# Nanobody swaps against a Rhabditida ShKT domain-containing protein

Target, an ShKT domain-containing protein from Rhabditida: MAFSSRNKPIIYIAVLPCCRDRFGQFACQALRKSQPATFEKRCLSDHDFHTIDCCMECRSYIENNKIDPDNARSLFKAPQVCKDKRSIFFCRKFKTNGIGKFSCADAQFAIRVCRASCGYCSDLIYGVEKVAPPCQ

Starting nanobody, numbered sequentially along the chain: QVQLVETGGGLVQAGGSLRLSCAASGNILDLSLLGWFRQAPGKQRELVAAILDEEIIHYADSVKGRFTISRDNTKGSVYLQMNSLKPEDTAVYYCAALPDSDTRPPYWYWGRGTQVTVSS

All structures and binding changes described here are computed predictions, not experimental observations.

## The CDR3 contact with target S87

With D100Q+T103L in the nanobody's CDR3, predicted binding was reduced. Q100 kept the aspartate's hydrogen bonds to target S87 but no longer rested against it, and position 103 only grazed target F89 either way. Losing a negative charge beside target R86 may have been the cost. The starting design remained the incumbent.

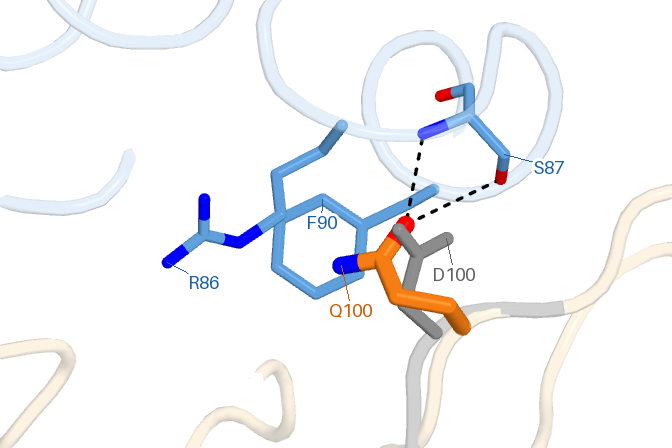
D100Q beside target R86, S87 and F90, with the old side chain gray, the new one orange and target residues blue. Dashes in these pictures mark polar contacts in a single prediction; the discussion ignores those that don't recur across predictions.

## CDR2 and the basic rim of the aromatic patch

E55D+I56L was predicted to boost binding and became the incumbent. The shorter D55 kept the salt bridge to target R112 and added one to R22. L56 still lay against target F102 and now also touched R112. Both swaps plausibly refined the fit while preserving the chemistry, so neither can take sole credit.

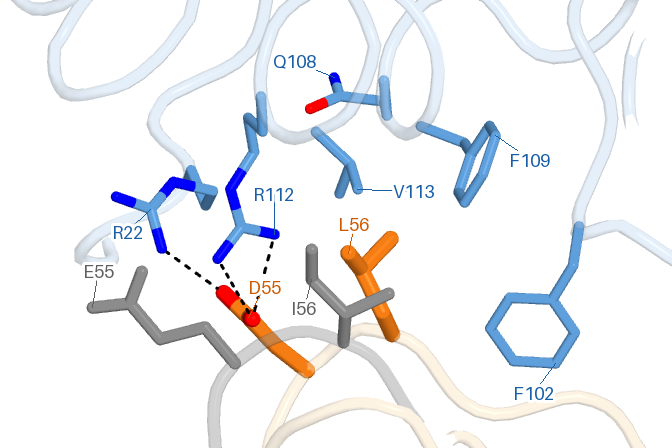
I56L and E55D with target R22, F102 and R112.

Computed binding fell sharply for L52N+D53Y, and the mutant could not be placed reliably. L52 had nestled against target F102, F109 and V113, while D53 paired with R112. Putting an amide into that greasy patch and removing a neighboring charge could each have been costly.

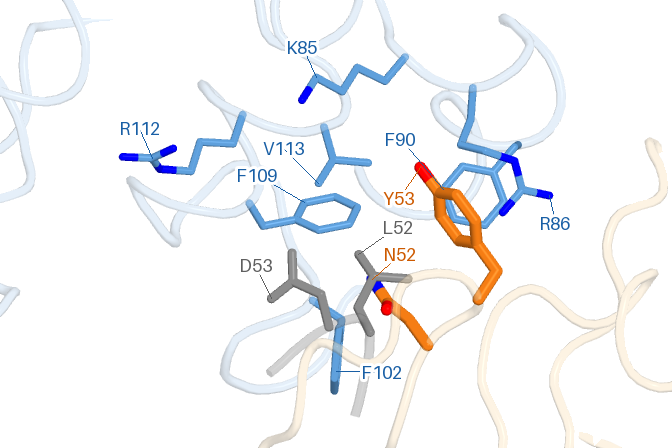
L52N and D53Y near target F102, F109, R112 and V113.

L52I+R104K improved predicted binding and was carried forward. I52 held target F102 and F109 but let go of V113, while CDR3 position 104 still only skimmed target F89. In CDR1, S32 settled against target R86 and F90 as L31 released R86. The branched isoleucine may have reseated the loops slightly.

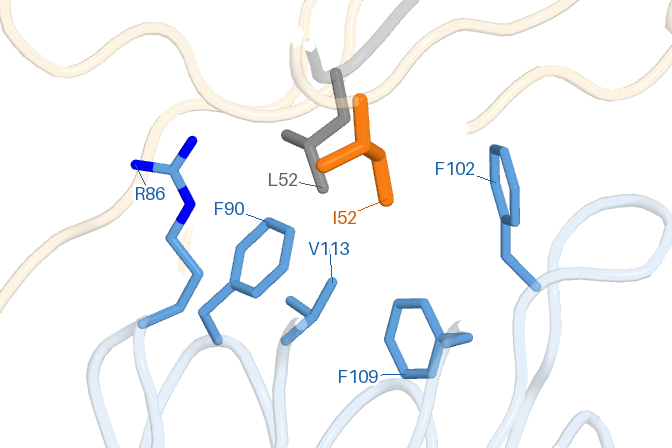
L52I among target F90, F102, F109 and V113.

## CDR3 and CDR1 along the target helix

D55E+L98Q was expected to hurt binding badly. E55 traded target R22 and R112 for K85. In CDR3, L98 had covered target F90, K93 and F94, whereas Q98 offered only a hydrogen bond to K93, probably poor compensation for the lost nonpolar contact. The nanobody's P105 and P106 also came away from target F89.

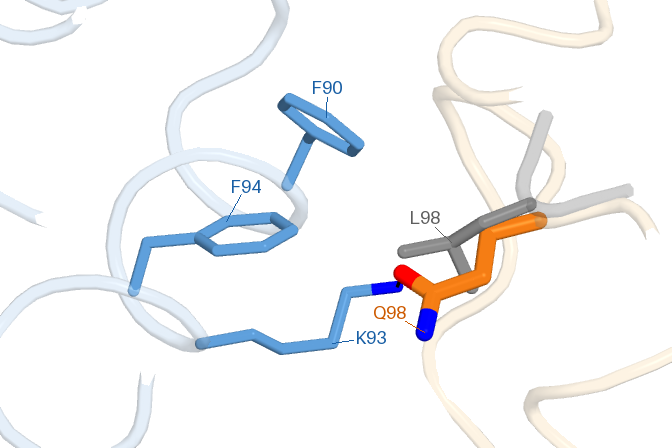
L98Q beside target F90, K93 and F94.

For L56A+L98V, computed binding went down steeply, and no trustworthy complex emerged. Both swaps shortened leucines, one touching target F102 and R112, the other F90, K93 and F94. Valine is still hydrophobic, so reach may matter at 98, although the alanine could explain the loss too.

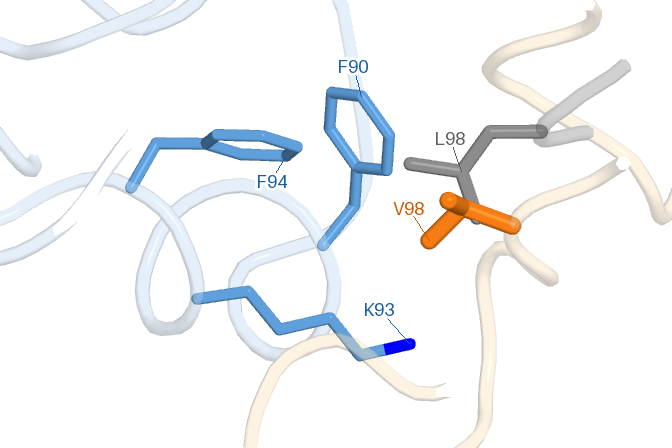
L98V with target F90, K93 and F94.

L33R+D100S was predicted to diminish binding greatly, again leaving the pose uncertain. CDR1's L33 had sat against target F94 and F102, an awkward place for a charge. D100 had touched target R86 and hydrogen-bonded to S87. Together the swaps made the nanobody more positive against an already basic surface, a likely penalty.

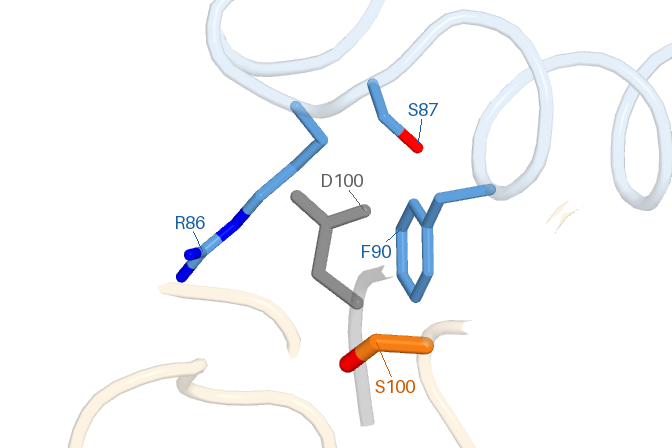
D100S near target R86, S87 and F90, with the mutant laid onto the earlier design's pose.

## Around target R86 and the CDR2 contacts

Predicted binding was greatly reduced by S32D+T103M. D32 turned the serine's hydrogen bond to target R86 into a salt bridge, and M103 made no lasting contact. However, the nanobody's A50 lost target F102, its L98 lost F94, and its D100 loosened against S87. A carboxylate against target F90 may have disturbed the wider fit.

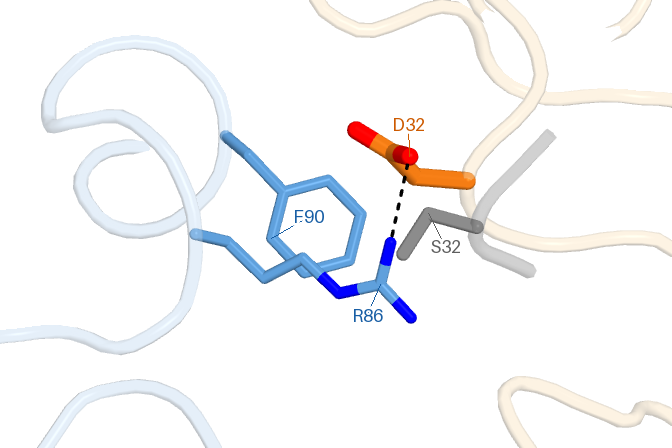
S32D next to target R86 and F90.

With L31D+D55E, computed binding went down. D31 gained a backbone hydrogen bond to target R86, but the nanobody's D53 lost its salt bridge there. E55 merely brushed target R22 and R112, where aspartate had paired with both. As in the earlier D55E mutant, the extra methylene seemed to misplace the charge.

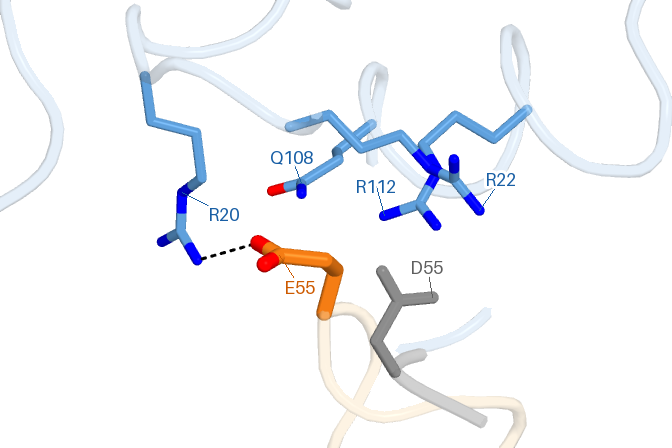
D55E near target R20, R22, Q108 and R112.

I52L+P105Y was expected to hurt binding. L52 regained target V113, and the CDR1 contacts shifted back from S32 to L31. In CDR3, Y105 lost the proline's contact with target F89. The result fits a preference for isoleucine at 52, but removing the proline could equally account for it.

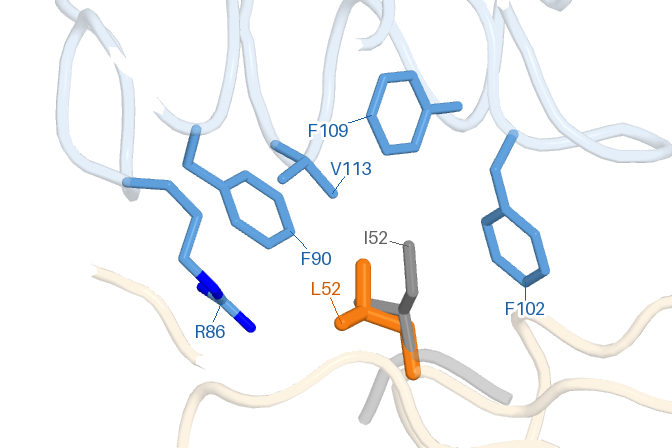
I52L with target F90, F102, F109 and V113.

## The edges of the interface

I51V+D102E left predicted binding essentially unchanged, and the incumbent stayed. CDR2's I51 had hardly reached target F102, and valine made no steady contact. Either acid at nanobody position 102 only grazed target S87 and F89. Conservative swaps at such marginal positions apparently mattered little.

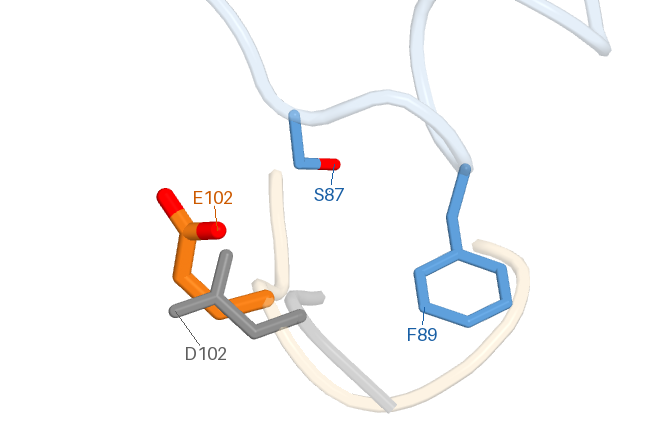
D102E near target S87 and F89.

Computed binding held about level with T103V+P106E, which was not kept. V103 stayed clear of the target. E106 exchanged the proline's contacts with target F89 and F90 for a salt bridge to K93, while the nanobody's S101 lost its backbone hydrogen bond to target S87. Gains and losses may have cancelled.

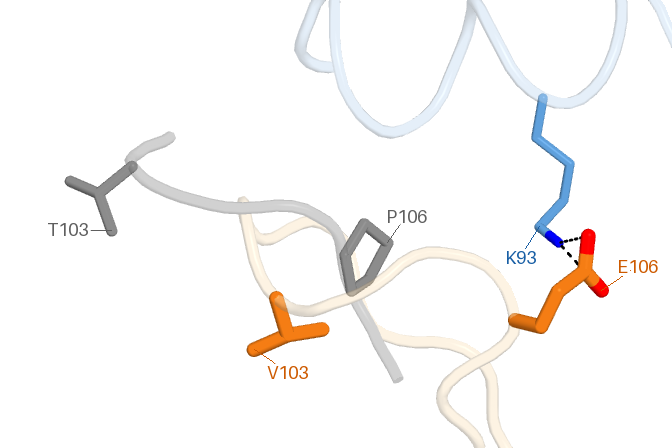
P106E and T103V with target K93, the old binder laid onto the new pose.

L31K+T103V was predicted to boost binding and became the incumbent. L31 had made no steady contact, whereas K31 lay along target R86 and hydrogen-bonded to it through the backbone. V103, like threonine, just brushed target F89. Lysine beside arginine is no charge match, so any benefit there probably came from its backbone and aliphatic stem, though the valine may have contributed.

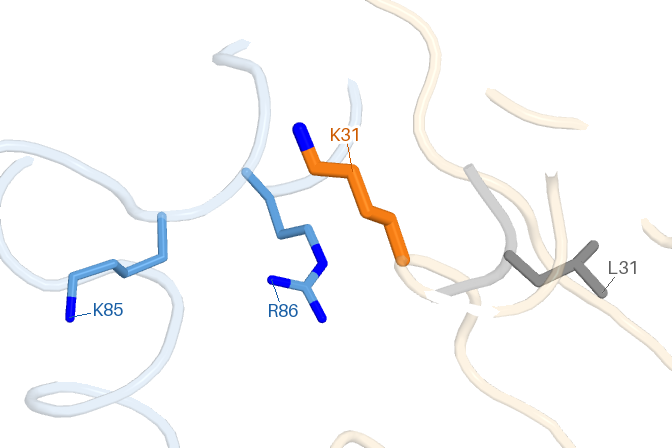
L31K beside target K85 and R86, the old binder laid onto the new pose.

Predicted binding was about unchanged for P99E+K104R, so the incumbent stood. Both CDR3 positions remained peripheral, 99 near target F90 and 104 near F89. The nanobody's D53 gained a salt bridge to target K85 and its L98 regained F90 and F94, while its K31 loosened against R86, with no evident net benefit.

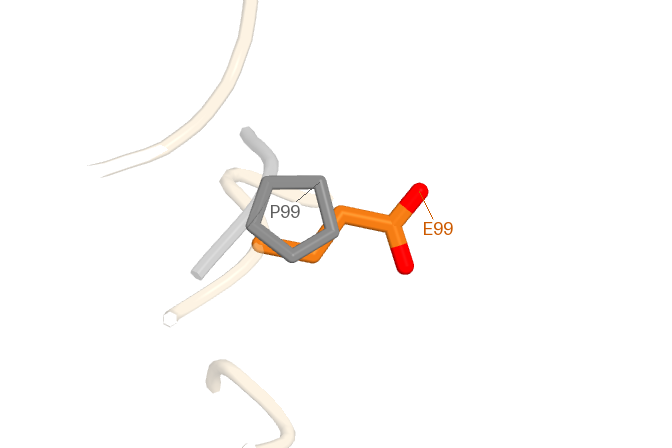
P99E, with no target residue close enough to be drawn.

D30S+K104R made no appreciable difference to computed binding and was not adopted. CDR1's S30 came just within reach of target R86, and R104 skimmed target F89 as lysine had. Both K104R mutants were thus neutral, hinting that L52I drove the earlier gain from L52I+R104K.

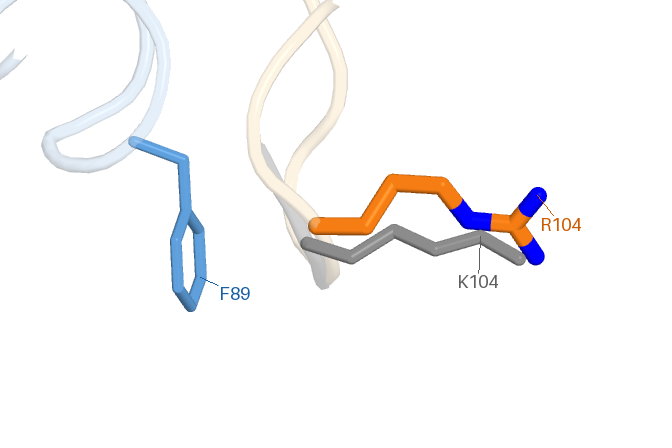
K104R near target F89.

## The assembled interface

The best design carried L31K+L52I+E55D+I56L+T103V+R104K. Its predicted binding was greatly improved over the start, and its interface was modelled with confidence.

Final nanobody: QVQLVETGGGLVQAGGSLRLSCAASGNILDKSLLGWFRQAPGKQRELVAAIIDEDLIHYADSVKGRFTISRDNTKGSVYLQMNSLKPEDTAVYYCAALPDSDVKPPYWYWGRGTQVTVSS

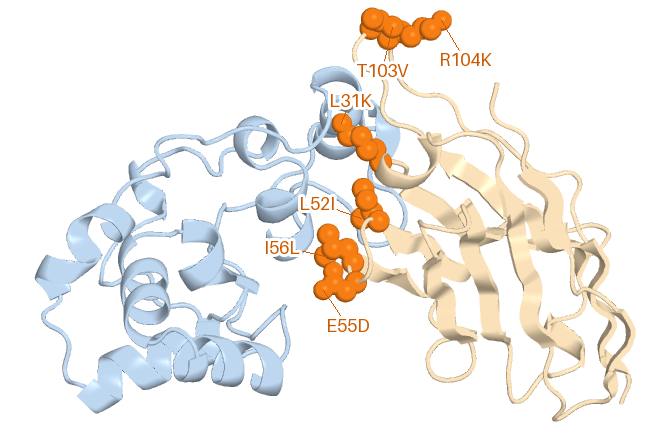
The whole final complex, with the target pale blue, the binder pale orange and side chains that differ from the start as orange spheres.

## What the predictions favor

The predictions favored a hydrophobic center with well-placed acids around it. Nanobody L33, I52 and L56 covered the aromatic patch around target F102, and L98 lay along the helix bearing K93. H58 against target F102 and K101, and L47 and W108 against target I99, also contributed contacts but were never varied.

At the rim, the favored residues were aspartates at nanobody positions 53 and 55, facing target R86, R112 and R22, and at 100, hydrogen-bonding to target S87. Lysine suited nanobody position 31, and P105 is probably worth keeping against target F89. Nanobody positions 30, 51, 99, 102 and 104 tolerated the swaps tried.

The predictions argued against polar or charged side chains at nanobody positions 33, 52 and 98, shorter ones at 56 and 98, glutamate at 55, and replacing D100. A new salt bridge was no guarantee of improvement, as the S32D mutant showed. Because every swap came with a partner, these preferences remain inferences.